# Engineering a nanobody against a *Nocardia puris* cupin

Target, a cupin domain-containing protein from *Nocardia puris* (possibly one domain of it): MAAPRRGSAHVCAWRLTVAPGREPDAPHVLDRDEIFMVVAGRLDVCGRVLEAGESAVIPAGEPIAVGNPGDEPAVAHVVIAAGFEATMADGSTMSPPWAR

Starting nanobody: EVQLQASGGGFVQPGGSLRLSCAASGYIDDLTVVGWFRQAPGKEREFVSAILWADSDYTYYADSVKGRFTISRDNSKNTVYLQMNSLRAEDTATYYCAPGSWWSGYSNVKSYKYWGQGTQVTVSS

The site includes a target strand and loop spanning Arg15 to Arg22, nearby Asp25 and His28, and a largely nonpolar stretch from Ala86 to Trp98. The nanobody meets it with all three complementarity-determining regions (CDRs). Numbering is sequential along each chain, without an antibody scheme.

No nanobody here has been made or assayed; all structures and binding effects are computed. Each step mutates the working design, the best so far, and is compared with it.

## Step 1. p.Thr32Trp and p.Trp102His

In CDR1, Thr32 hydrogen-bonds to target Arg22; in CDR3, Trp102 packs against target Met94, Pro96, Pro97 and Trp98. With both mutated, predicted affinity is far lower. No reliable complex emerges. Crowding at 32 or lost nonpolar surface at 102 could be responsible.

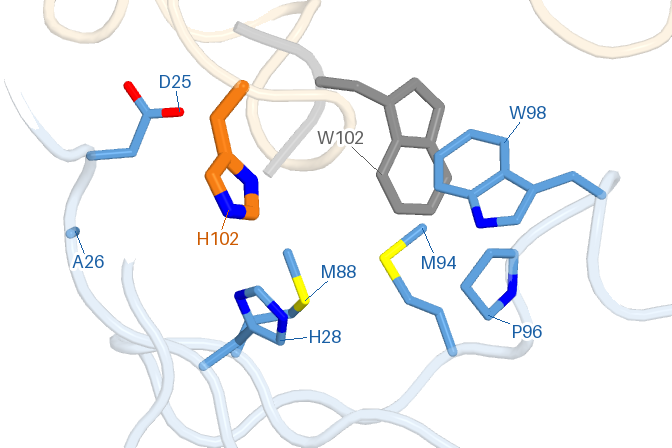
Mutation p.Trp102His, overlaid on the earlier pose near target Met94, Pro96 and Trp98, with the old side chain gray, the new orange and target residues blue. In every panel, a dashed line is a polar contact in that particular model; the description keeps to bonds found in a majority of the models.

## Step 2. p.Trp103Leu

Trp103 of CDR3 lies against target His28, Ala86, Met88, Pro96 and Trp98. The leucine variant ranks far worse, and its placement is uncertain. Leucine is hydrophobic but probably too small to fill the indole's space.

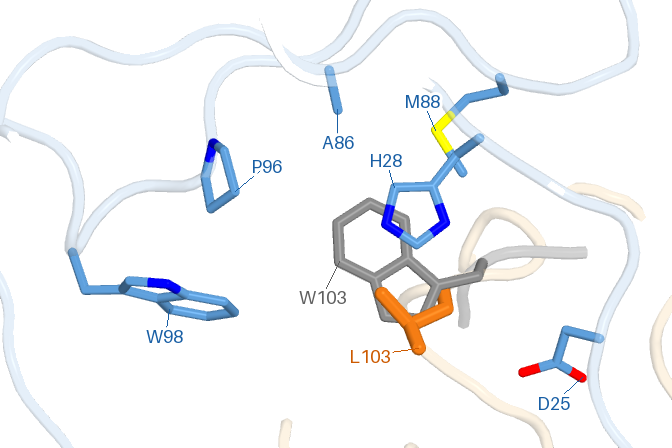
Mutation p.Trp103Leu near target His28, Met88 and Trp98.

## Step 3. p.Tyr27Asp

The CDR1 ring of Tyr27 rests on target Thr17, Ala19, Pro20 and Pro73. Aspartate makes binding much less likely, by the model, which cannot settle on an orientation. A short, charged group presumably suits this mostly nonpolar patch poorly.

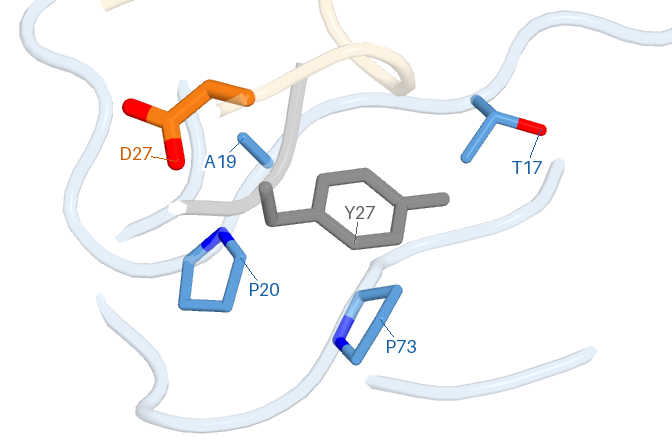
Mutation p.Tyr27Asp near target Ala19, Pro20 and Pro73.

## Step 4. p.Asp30Pro

Asp30 of CDR1 touches target Thr17 and hydrogen-bonds to its backbone through both main chain and side chain. Proline is far inferior by the score, giving no trustworthy complex. It lacks both an amide hydrogen and a polar side chain, which probably disrupts this pairing.

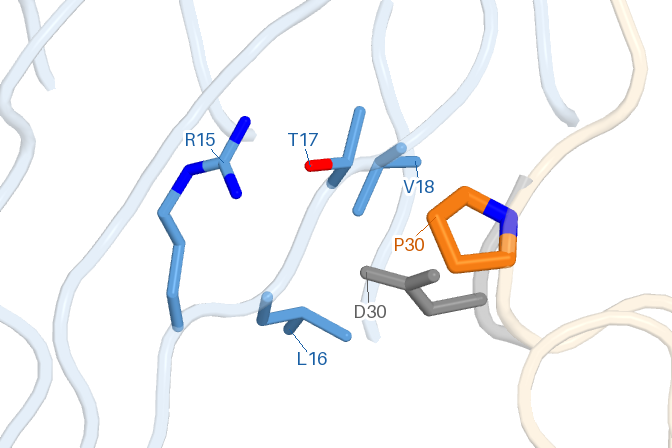
Mutation p.Asp30Pro, overlaid on the earlier pose near target Leu16 and Thr17.

## Step 5. p.Tyr58Lys

In CDR2, Tyr58 hydrogen-bonds to target Arg5 and leans on Pro97. Predicted affinity is about the same with lysine, so the working design stays. Lys58 touches only Pro97, while nanobody Ser104 gains a hydrogen bond to the target's Ala26 backbone. The Arg5 bond seems dispensable.

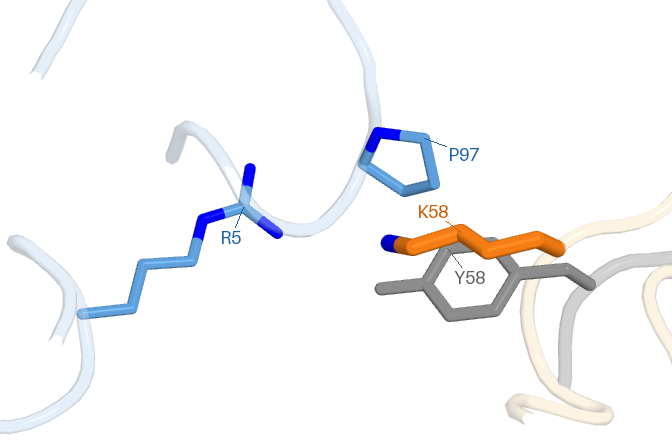
Mutation p.Tyr58Lys near target Arg5 and Pro97.

## Step 6. p.Asp29Asn

Asp29 of CDR1 forms a salt bridge with target Arg22, hydrogen-bonds to the Ala19 backbone and packs against Val18. The asparagine variant is predicted to bind much more weakly and cannot be placed reliably. Since size barely changes, the lost charge is the likely cause.

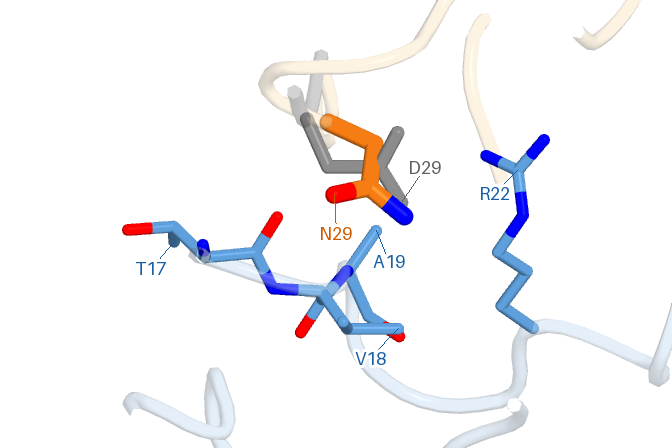
Mutation p.Asp29Asn, overlaid on the earlier pose near target Ala19 and Arg22.

## Step 7. p.Thr32Glu

Glutamate replaces nanobody Thr32, the hydrogen-bond partner of target Arg22. The variant ranks far worse, with no dependable binding mode. Although its charge complements arginine, glutamate may be too long here, or be repelled by target Asp25.

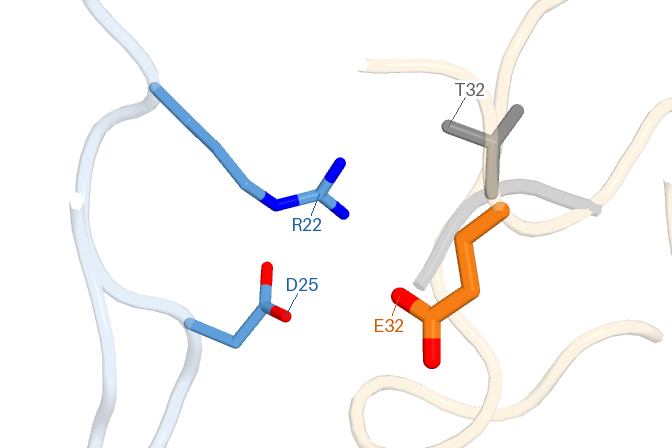
Mutation p.Thr32Glu, overlaid on the earlier pose near target Arg22 and Asp25.

## Step 8. p.Trp102Tyr

Nanobody Trp102 covers target Met94, Pro96, Pro97 and Trp98. Tyrosine ranks about level and is not adopted. It keeps Met94 and Trp98 but loses the prolines, suggesting that a smaller aromatic ring suffices.

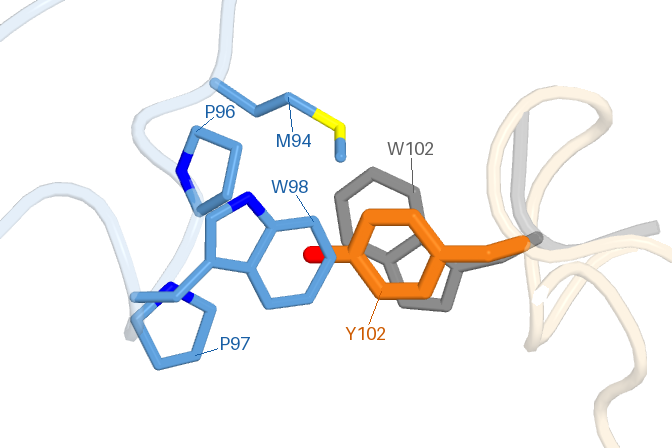
Mutation p.Trp102Tyr near target Met94, Pro96, Pro97 and Trp98.

## Step 9. p.Thr32Ala

Alanine removes the hydroxyl with which nanobody Thr32 engages target Arg22. Predicted affinity is much lower, and the complex is poorly defined. As both shorter and longer side chains fare badly, threonine probably supplies the hydrogen bond at a suitable reach.

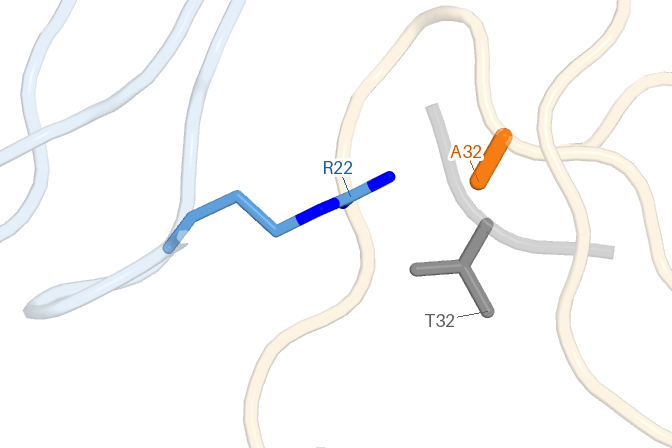
Mutation p.Thr32Ala near target Arg22.

## Step 10. p.Asp30Tyr and p.Trp103Gln

Nanobody Asp30 pairs with target Thr17, while Trp103 sits among target His28, Ala86, Met88, Pro96 and Trp98. The double mutant is much less likely to bind, by the model. No convincing arrangement appears, and the likely losses, hydrogen bonding and aromatic packing, cannot be separated.

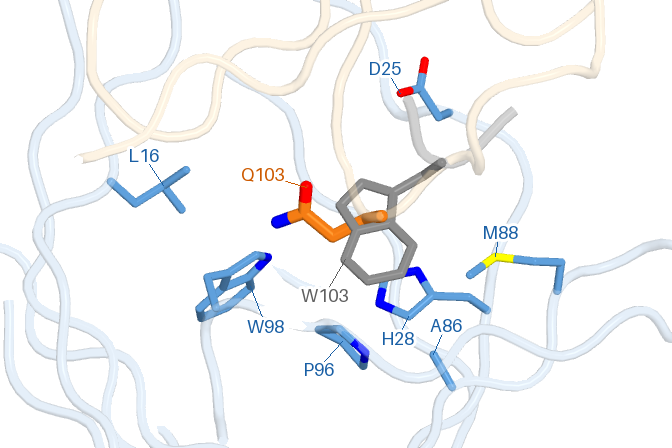
Mutation p.Trp103Gln near target His28, Met88 and Trp98.

## Step 11. p.Ser101Ala and p.Trp102Phe

In CDR3, Ser101 hydrogen-bonds to target Arg22 and Asp25, beside Trp102 on the Met94 to Trp98 patch. The double mutant is predicted to bind more tightly and becomes the working design.

Ala101 packs against Asp25, and Phe102 against Met88, Met94 and Trp98. Nanobody Leu31 now reaches target Val66, Tyr58 reaches Trp98, and Trp103 forms a main-chain hydrogen bond with Ala89. Smaller side chains may let the loop settle closer, though neither mutation can be credited alone.

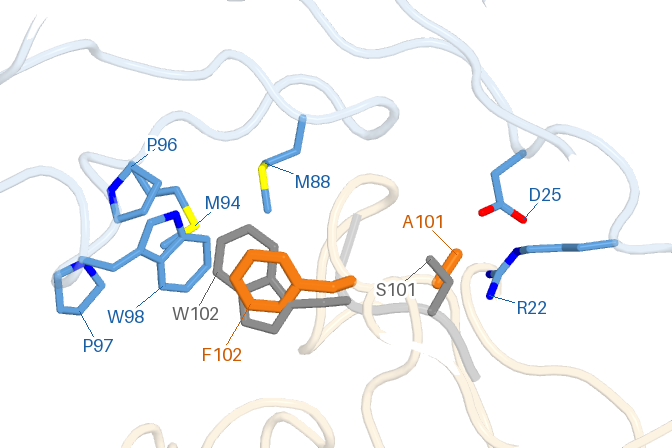
Mutations p.Ser101Ala and p.Trp102Phe near target Asp25, Met88, Met94 and Trp98.

## Step 12. p.Tyr27Phe and p.Thr32Leu

Nanobody Tyr27 covers target Thr17, Ala19, Pro20 and Pro73, and Thr32 bonds to Arg22. Together the mutations rank far worse. Phe27 keeps the ring's contacts, but Leu32 only grazes Arg22. The nanobody shifts, and its Leu31 leaves target Val18 and Val66. Earlier results cast suspicion on position 32 without clearing Phe27.

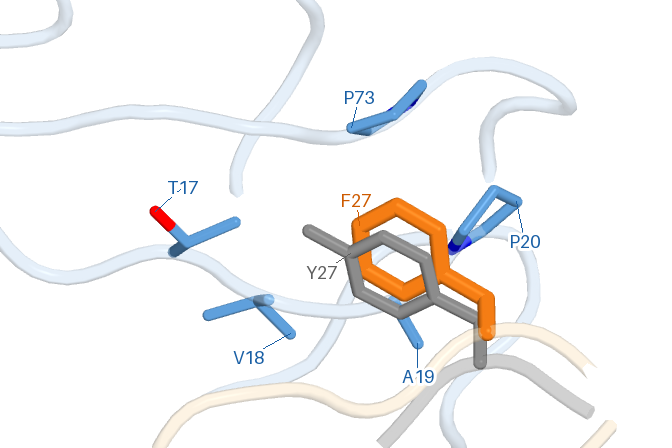
Mutation p.Tyr27Phe near target Thr17, Pro20 and Pro73.

## Step 13. p.Leu31Phe

Leu31 of CDR1 nestles among target Leu16, Val18, Arg22 and Val66. Phenylalanine is far inferior by the score. It keeps those neighbors, and Ser104 gains a bond to target Ala26, but Tyr27 loses target Thr17 and Trp103 loses Ala89 and Pro96. The larger ring may nudge other residues out of place.

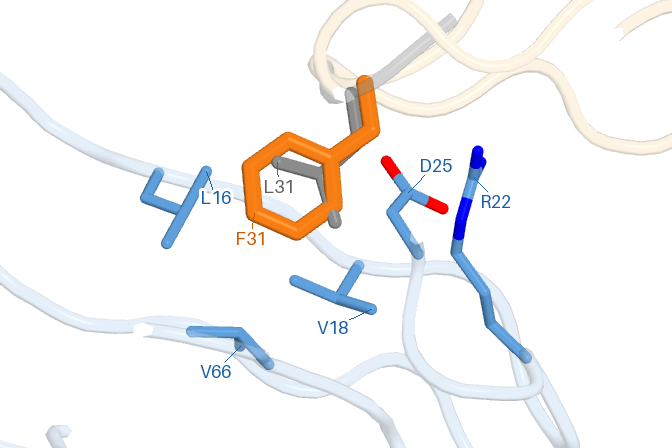
Mutation p.Leu31Phe near target Leu16, Val18 and Val66.

## Step 14. p.Asp30Tyr

Nanobody Asp30, now touching target Leu16 as well as bonding to Thr17, changes alone. Predicted affinity is far lower, with no credible placement. Tyrosine retains a backbone amide hydrogen, so the aspartate side chain itself appears important.

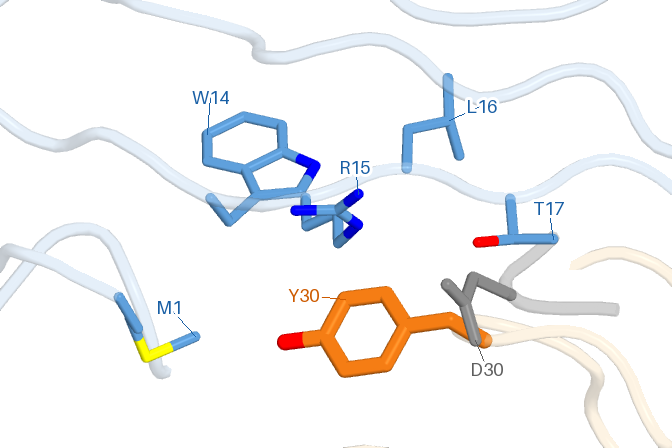
Mutation p.Asp30Tyr near target Arg15, Leu16 and Thr17.

## Step 15. p.Tyr58Val

Nanobody Tyr58 now packs against target Pro97 and Trp98. Valine ranks better and is carried forward. It keeps both contacts, while Trp103 gains target Met94. A compact hydrophobe may cover this surface while leaving CDR3 more room.

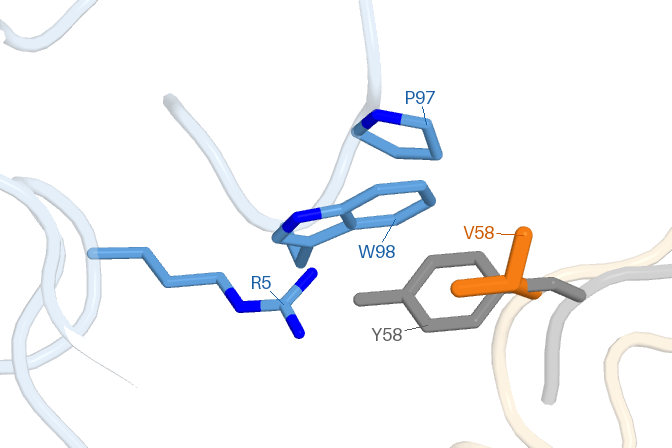
Mutation p.Tyr58Val near target Pro97 and Trp98.

## Step 16. p.Ser104Asn

In the working design, Ser104 of CDR3 makes a main-chain hydrogen bond with target Asp90. With asparagine, the nanobody is predicted to bind more weakly. Asn104 bonds to the target's Ala26 backbone instead, and Trp103 loses Met94, suggesting a less favorable loop position.

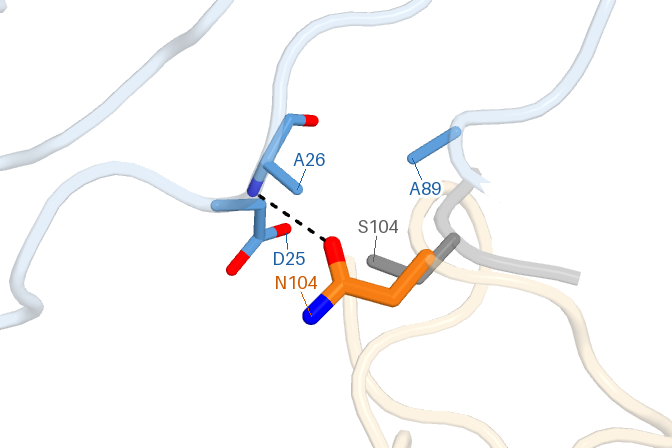
Mutation p.Ser104Asn near target Asp25, Ala26 and Ala89.

## Step 17. p.Asp29Leu

Leucine replaces nanobody Asp29, which engages target Val18, Ala19 and Arg22. By the model, binding becomes much less likely, and the orientation is unresolved. Like asparagine, leucine cannot form the salt bridge, again pointing to charge.

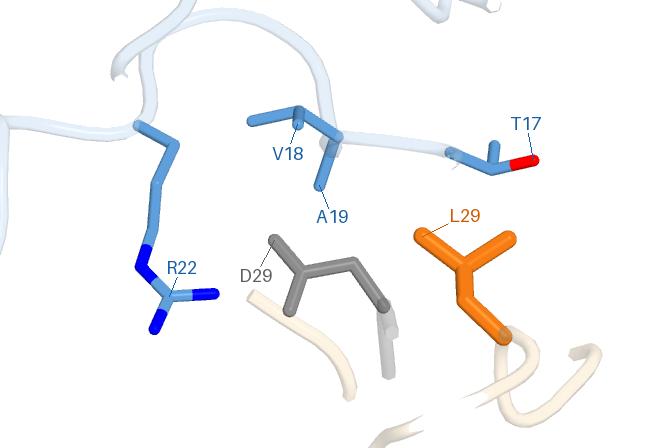
Mutation p.Asp29Leu near target Ala19 and Arg22.

## Step 18. p.Leu52Phe

Leu52 of CDR2 packs against target Trp98. Phenylalanine is superior by the score and is retained. The partner is unchanged, so the contacts alone do not explain the gain; an aromatic ring may fit the indole better.

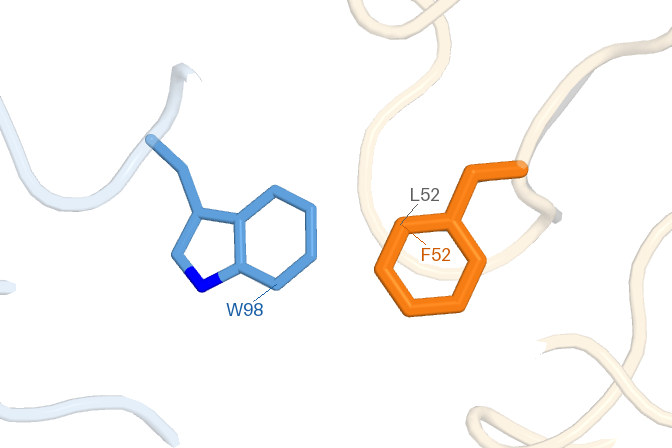
Mutation p.Leu52Phe beside target Trp98.

## The resulting design

The best design carries p.Leu52Phe, p.Tyr58Val, p.Ser101Ala and p.Trp102Phe. It ranks far better than the start, with a confidently predicted interface.

Final nanobody: EVQLQASGGGFVQPGGSLRLSCAASGYIDDLTVVGWFRQAPGKEREFVSAIFWADSDVTYYADSVKGRFTISRDNSKNTVYLQMNSLRAEDTATYYCAPGAFWSGYSNVKSYKYWGQGTQVTVSS

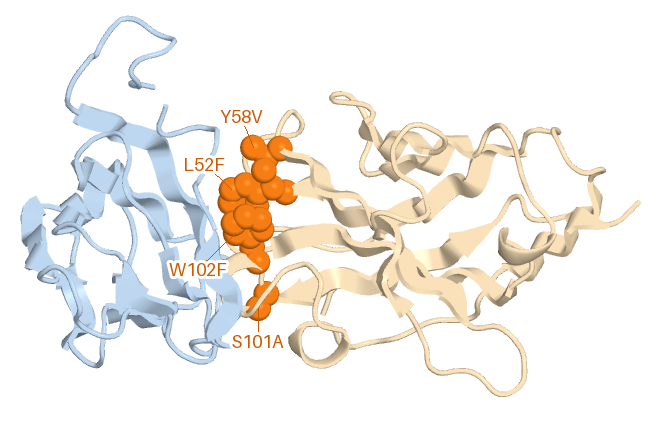
The final complex, with the target pale blue, the nanobody pale orange and mutated side chains as orange spheres.

## What the target wants

Along the target's Leu16 to Arg22 segment, the predictions favor the original CDR1: tyrosine at 27 against the prolines, negative charge at 29 for Arg22, aspartate at 30 for the Thr17 backbone, leucine at 31 and threonine at 32. They disfavor charge at 27, neutral residues at 29, proline or tyrosine at 30, extra bulk at 31 and every replacement tried at 32.

Around target Met88, Met94 and Trp98, they favor hydrophobic packing. Nanobody Trp103 appears to be the anchor, and shrinking it is best avoided. It is supported by phenylalanine at 52, valine at 58 and the pairing of Ala101 with Phe102, while serine is preferred to asparagine at 104. The final model also links nanobody Asp55 to target Arg5, Tyr106 to Met88 and Asn108 to Asp90, although no step probes those nanobody positions.